Engineer: The target is a DUF6894 domain-containing protein from Microvirga: MPRYYFHLRSRDQFIWDQEGVDLPDPAMARGAAERAATELRSGLQESDPIYSWTVAVTDESDQLIHVASL

The starting nanobody, numbered sequentially along its chain, is: QVQLQESGGGLVQAGGSLRLSCTTSGFISRLSVISWFRQAPGEEREFVGAIGVAGGATDYADSVKGRFTISRDNAKNTFYLQMNSLKTEDTAVYYCAKRHLFALPPDLASYDYWGQGTQVTVSS

Co-folded model of the target and the binder:
Amino acid sequence: MPRYYFHLRSRDQFIWDQEGVDLPDPAMARGAAERAATELRSGLQESDPIYSWTVAVTDESDQLIHVASL
Amino acid sequence: QVQLQESGGGLVQAGGSLRLSCTTSGFISRLSVISWFRQAPGEEREFVGAIGVAGGATDYADSVKGRFTISRDNAKNTFYLQMNSLKTEDTAVYYCAKRHLFALPPDLASYDYWGQGTQVTVSS
Repeated sequence: MPRYYFHLRSRDQFIWDQEGVDLPDPAMARGAAERAATELRSGLQESDPIYSWTVAVTDESDQLIHVASL
Repeated sequence: QVQLQESGGGLVQAGGSLRLSCTTSGFISRLSVISWFRQAPGEEREFVGAIGVAGGATDYADSVKGRFTISRDNAKNTFYLQMNSLKTEDTAVYYCAKRHLFALPPDLASYDYWGQGTQVTVSS
């Protein structure tokens, strides 16, 4: 099963995903990034503002699959 | 190799309080969510609450909102479930578990590490 990595960035922070998630295909990885936006916004808004954050999804070869705004 | 171990369970009277601990070993990524689940006899595991490792944001099941609080120690290797105003319905084995933030949908299969569980018994 392919592994995808979800890297977060804001104007002054950058969080590398070193673990990744096993997902069947690129469409599922894109969907995971989009669905997590609501949960991540709820989870992070109590401690940090998240509305300017983006997530970059890459595969095991470090190829960019998708970018989503949170 | 992440290991999780719950402790702090026991017998408590209804209306009382109890604090559970989830001690982690190994590396916990900032893109992790630590969650508490519970399972009463003959029932399926039920979500109790979660804490995001990076930001510390929390979420709770409706049945425990206002009564339970999840937190993390300063060393960042122990997560707590503070249970107040306990009811007999809270009697269960309590588990902590870890998932990747982006391992969605958030069902039981998305948790890659589980503790062994600790029994909480609330008597009337």

Analyst: Every structure and binding effect here is computed, not measured, and reflects how a predictive model judges the interface.

Engineer: Does the nanobody variant F27S with R99Y sort as a stronger binder, a weaker binder or no change?

Analyst: A much weaker binder, by prediction. In CDR3, R99 forms a salt bridge with target E39, while F27 in CDR1 only grazes target Q18. The variant cannot be placed reliably on the target. Tyrosine lacks the charge to pair with glutamate, a plausible cause, though the two mutations are not separated.

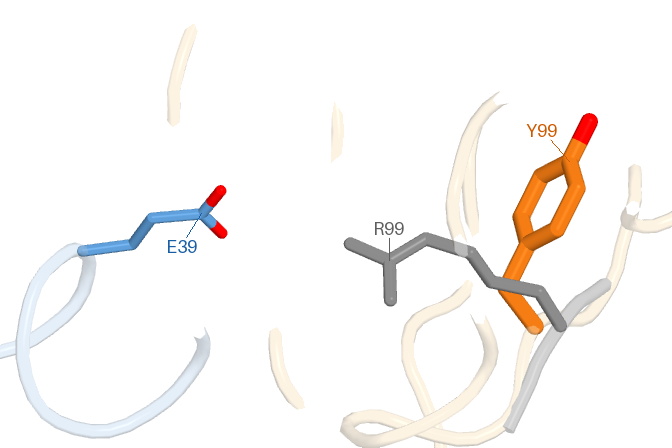
R99Y beside target E39, with the old side chain gray, the new one orange and the target's residues blue. Only one of the repeated predictions is pictured each time, with dashes for its possible hydrogen bonds; the text counts only contacts that most of the models share.

Engineer: What do L31K and G55L do to binding?

Analyst: Decline, and the predicted drop is large. L31 in CDR1 rests against target L8, I15 and D17, while G55 in CDR2 has no consistent partner. No dependable binding mode emerges, so I can only infer that a charged lysine suits that partly hydrophobic patch poorly.

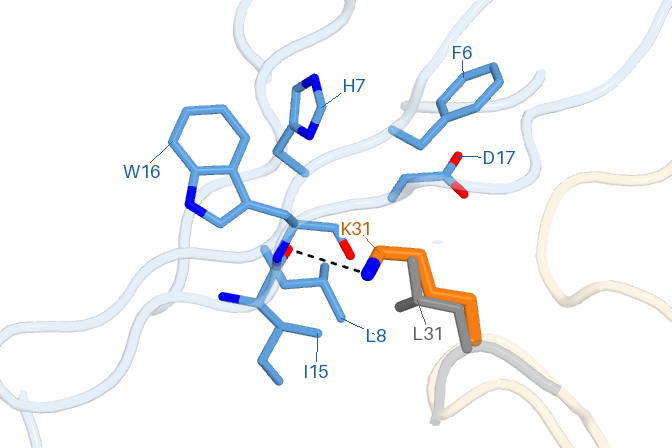
L31K with target L8, I15 and D17.

Engineer: What is the impact of R30Y with L31F?

Analyst: Predicted binding strength decreases. Both original CDR1 residues lean on target I15, and the position of their replacements is uncertain. Two neighboring aromatic rings may be harder to accommodate than arginine and leucine.

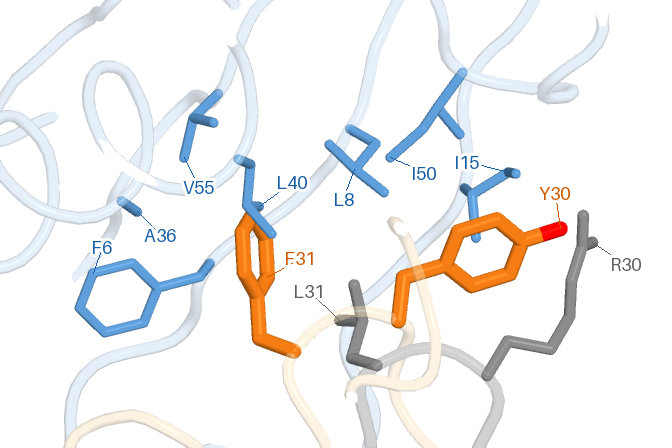
R30Y and L31F with target residues including L8, I15 and L40.

Engineer: How does S29R with L31V bind compared with the current lead?

Analyst: About as well, in the prediction, so the starting design stays. In CDR1, S29 hardly reaches target E19, whereas R29 hydrogen-bonds to target Q18. The shorter V31 keeps target D17 but lets go of L8 and I15. The gain and loss may offset each other.

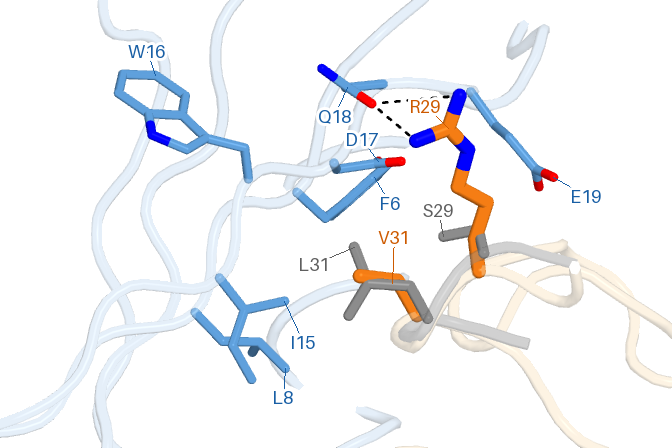
S29R and L31V with target L8, I15, D17, Q18 and E19.

Engineer: Stronger, weaker or unchanged for R30N with F102I?

Analyst: Far weaker, as modelled. F102 in CDR3 nestles among target F6, L8, A33, A36 and V55, a hydrophobic pocket between strands and helix, and R30 touches target I15. The variant finds no trustworthy placement. Isoleucine may fill that pocket less well than the ring, although R30N could contribute.

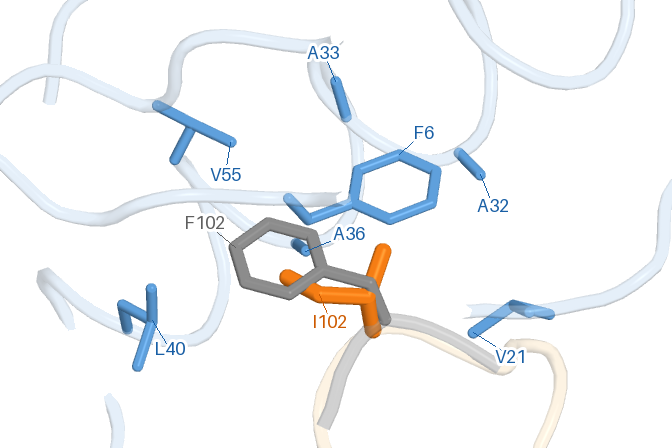
F102I amid target F6, A33, A36 and V55.

Engineer: What verdict describes G52I with P106D?

Analyst: Improvement, by prediction, and this variant becomes the current lead. G52 in CDR2 has no lasting contact, but isoleucine reaches L40 on the target helix. Position 106 in CDR3 stays off the target either way, while neighboring P105 now meets target R35. The added hydrophobic packing is an appealing explanation, but neither mutation is tested alone.

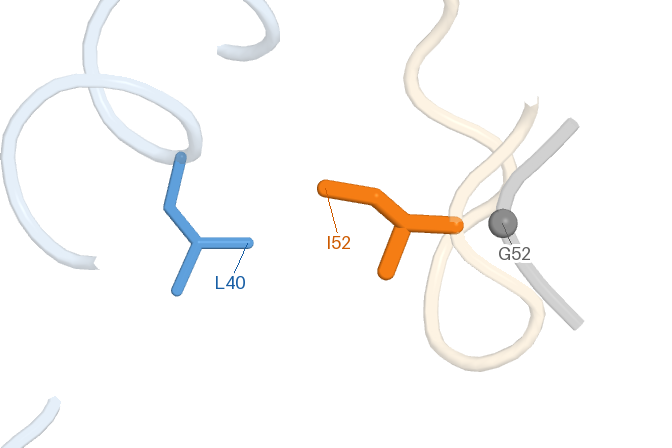
G52I beside target L40.

Engineer: How do A54Y and L104P affect binding strength?

Analyst: It is predicted to increase, and both are carried forward. A54 in CDR2 only brushes target I15, whereas tyrosine lies against target I15 and W53 and hydrogen-bonds to Q13. In CDR3, L104 skims target M28 in the current lead, and proline settles on target L23 instead. Both sites gain nonpolar contact, so either could be responsible.

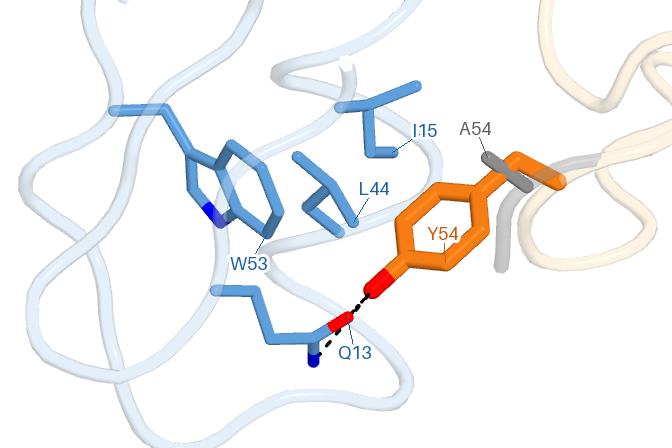
A54Y with target Q13, I15, L44 and W53.

Engineer: How does R99T with P105L compare with the current lead?

Analyst: It is expected to bind much more weakly. R99 sits near the like-charged target R35 but pairs with target E39, and P105 rests on that same R35. Neither replacement holds on to the target, and the packing by binder I52 and P104 also disappears. CDR3 seems to lose part of its grip on the helix.

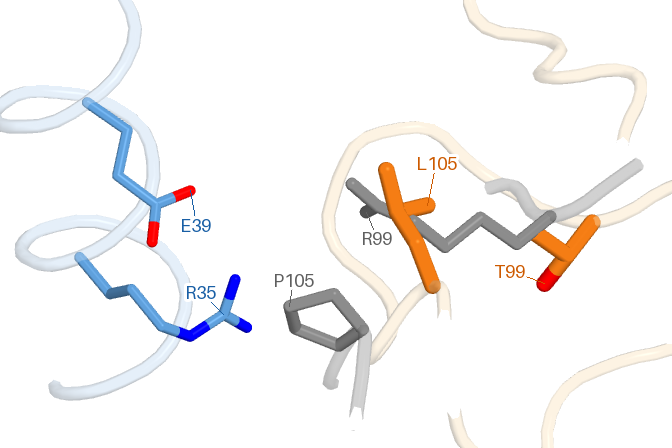
R99T and P105L with target R35 and E39.

Engineer: Which bin takes S29K with L31Y: stronger, weaker or no change?

Analyst: Weaker, by a wide predicted margin. K29 lies against target E19, which serine scarcely reaches. Y31 keeps leucine's partners and adds hydrogen bonds to the target backbone at F6, L8 and I15, while binder Y54 loses its bond to target Q13. These contacts do not explain so large a fall.

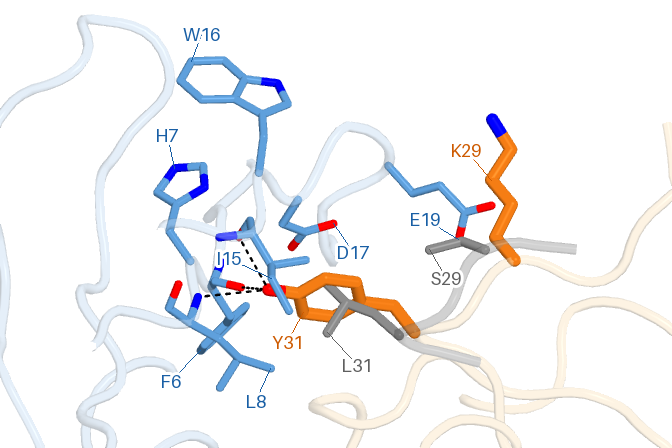
S29K and L31Y with target F6, L8, I15, D17 and E19.

Engineer: Give me a verdict on F102V with A103W.

Analyst: Decline, a steep one in the prediction. V102 keeps target F6 and picks up V21, but no longer reaches L8, A33, A36 or V55. W103 retains alanine's backbone hydrogen bond to target R35 and adds packing on target V21 and L23. As with F102I, a smaller side chain probably underfills the pocket, though tryptophan may carry its own cost.

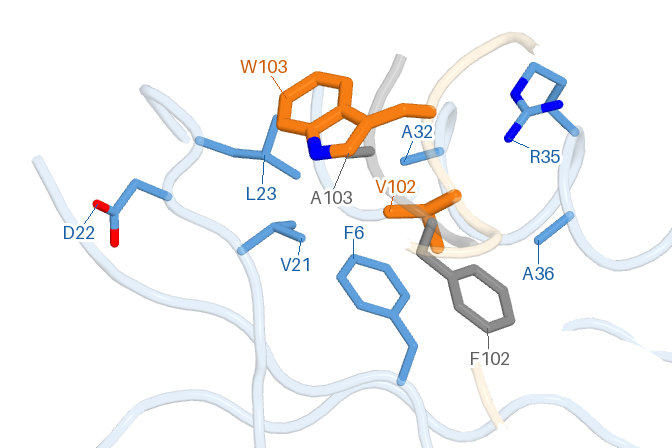
F102V and A103W with target F6, V21, L23, R35 and A36.

Engineer: What happens to binding strength with K98E and P105Y?

Analyst: The computed strength decreases sharply. K98 in CDR3 forms a salt bridge with target E19, and glutamate puts a like charge there instead. Y105 only skims target R35 and E39, losing proline's packing, and the backbone bonds from binder F102 and A103 to target R35 vanish. Charge repulsion and a disturbed loop may both matter.

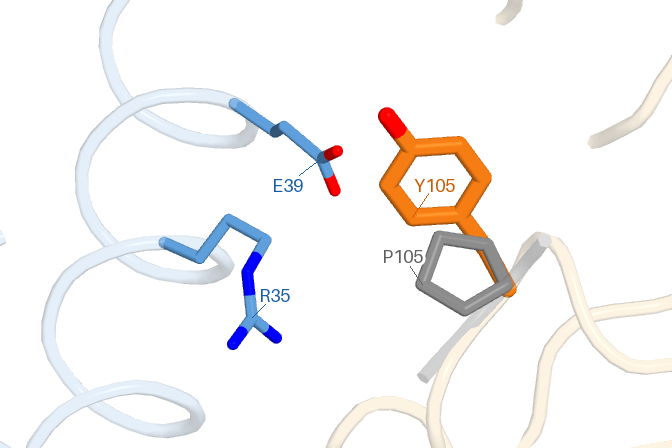
P105Y with target R35 and E39.

Engineer: How does L31W with K98R bind relative to the current lead?

Analyst: More weakly, as modelled. R98 preserves the salt bridge to target E19. W31 keeps target L8 but trades I15 and D17 for I50, and binder R30 and Y54 also come off target I15. That suggests the bulky indole rearranges the nearby loops, without ruling out a cost from K98R.

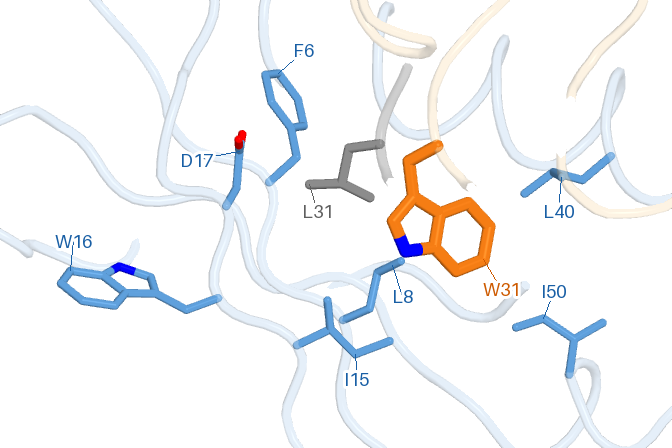
L31W with target L8, I15, D17 and I50.

Engineer: On the current lead, does S29R with L31V come out stronger, weaker or unchanged?

Analyst: Weaker, by prediction. R29 goes well beyond serine's faint contact, hydrogen-bonding to target Q18 and forming a salt bridge with E19. But V31 hardly reaches leucine's partners, target L8, I15 and D17, and binder D112 now sits near the like-charged target E19. The same pair is about neutral in the starting design, so its effect depends on the surrounding sequence.

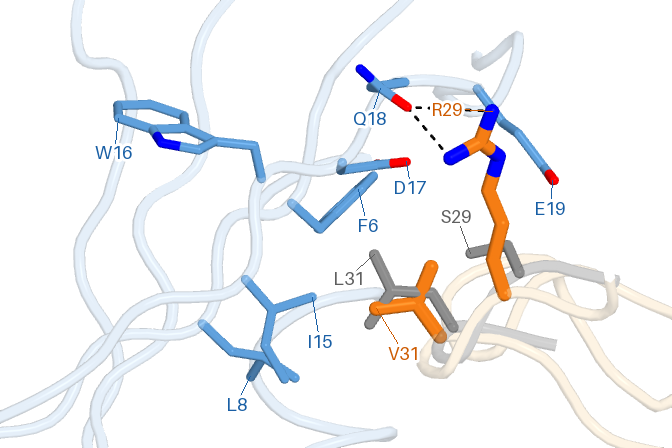
S29R and L31V among target L8, I15, D17, Q18 and E19.

Engineer: What follows from R30S with Y54L?

Analyst: Improvement, in the prediction, making this the current lead. S30 keeps only a trace of arginine's contact with target I15. L54 gives up target Q13 and W53, holds I15 and gains L40, while binder L101 gains target A36. Leucine may link the hydrophobic surfaces of the target's loop and helix more snugly, but the credit belongs to the pair.

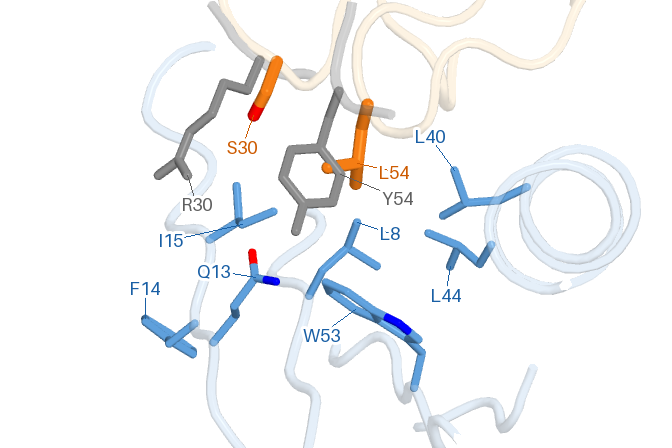
R30S and Y54L with target Q13, I15, L40 and W53.

Engineer: What impact do L31R and I52V have?

Analyst: Predicted binding strength decreases greatly. R31 makes a salt bridge with target D17 and a hydrogen bond to the backbone of target W16, but abandons L8 and I15. I52 touches target E39 and L40, whereas the shorter valine reaches only E39. New polar bonds apparently fail to repay the hydrophobic packing lost at both sites.

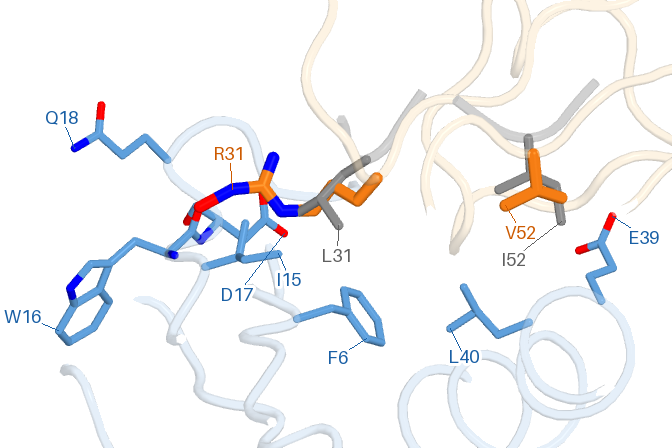
L31R and I52V with target I15, W16, D17, E39 and L40.

Engineer: Against the current lead, how does I52Y with H100K bind?

Analyst: It is predicted to bind more weakly. Y52 keeps isoleucine's partners and adds a hydrogen bond to target E39. H100 in CDR3 hydrogen-bonds to target D17 and lies along G20 and V21, while lysine leaves D17 for target E19 and the G20 backbone. Binder K98 also loses its salt bridge to E19, so the new lysine may upset this polar network.

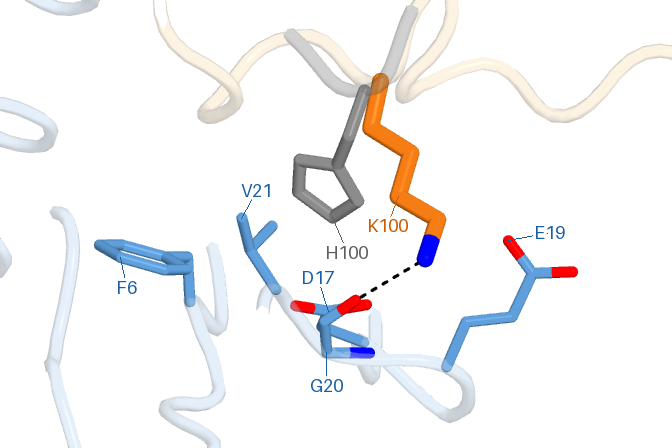
H100K with target D17, E19, G20 and V21.

Engineer: Sort A103L with A109G: stronger, weaker or no change?

Analyst: Weaker, as computed. L103 touches target V21 but lacks alanine's backbone bond to target R35, and binder L101 loses its own backbone bond there too. Position 109, also in CDR3, has no regular partner before or after. Extra bulk at 103 or glycine's flexibility at 109 could shift the loop.

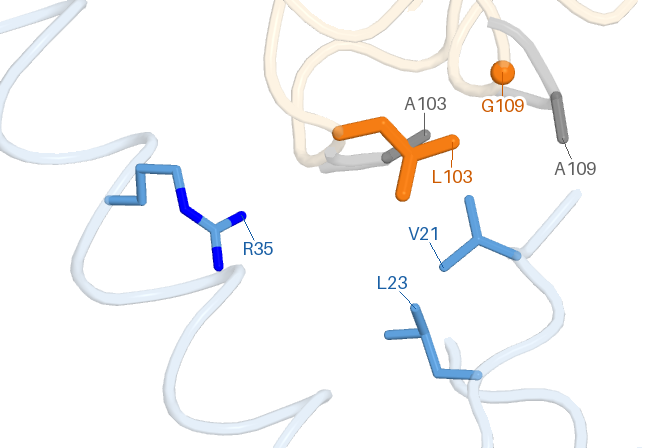
A103L and A109G with target V21, L23 and R35.

Engineer: What is the verdict on K98N with R99W?

Analyst: Decline, predicted to be large. The salt bridges to target E19 and E39 both go, and neither new side chain finds a stable partner. Binder H100 also loses its packing on target D17. This fits the other variants that remove either positive charge, although each includes a second mutation.

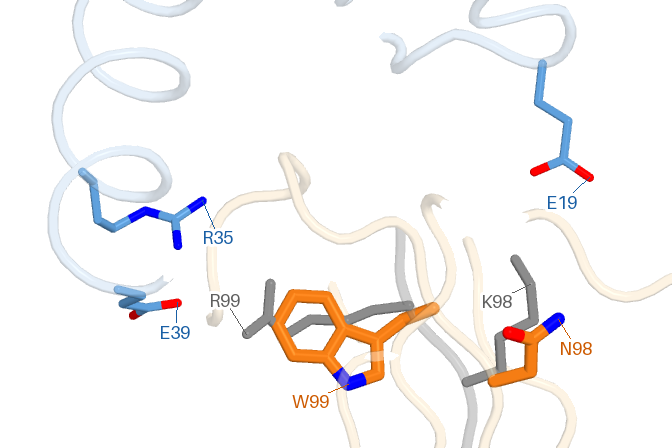
K98N and R99W with target E19, R35 and E39.

Engineer: How is binding strength affected by A57S with D112N?

Analyst: It is essentially unaffected in the prediction, so the current lead stays. Position 57 in CDR2 only grazes the target helix around G43, as alanine or serine. D112 in CDR3 has no persistent contact, while asparagine hydrogen-bonds to target E19. That bond may be worth little more than the bonds to water it replaces.

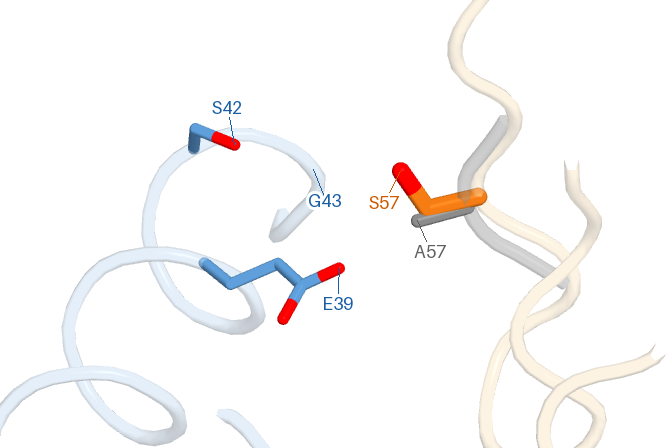
A57S with target E39, S42 and G43.

Engineer: Which design ranks best overall?

Analyst: The one carrying R30S, G52I, A54L, L104P and P106D relative to the start. It has a confidently modelled interface and is predicted to bind far better than the starting design: QVQLQESGGGLVQAGGSLRLSCTTSGFISSLSVISWFRQAPGEEREFVGAIIVLGGATDYADSVKGRFTISRDNAKNTFYLQMNSLKTEDTAVYYCAKRHLFAPPDDLASYDYWGQGTQVTVSS

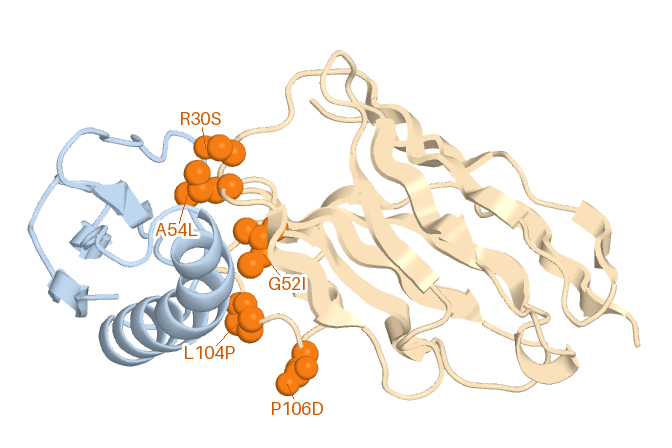
The whole final complex, with the target pale blue, the binder pale orange and the side chains that differ from the start as orange spheres.

Engineer: What does this target want from a binder?

Analyst: The predictions favor a hydrophobic center flanked by matched charges, though paired mutations make each preference an inference. In CDR3, that means phenylalanine at 102 for the pocket of target F6, A33, A36 and V55, positive side chains at 98 and 99 for target E19 and E39, and histidine at 100 for target D17. The binder backbone from 101 to 103 bonds to target R35, while prolines at 104 and 105 rest on target L23 and R35.

In the other loops, the predictions favor medium aliphatic side chains: leucine at 31, isoleucine at 52 and leucine at 54, together covering target L8, I15 and L40. They disfavor shrinking 102, enlarging 103, removing either positive charge, and putting charged or aromatic residues at 31. Extra hydrogen bonds are not expected to make up for losing that packing.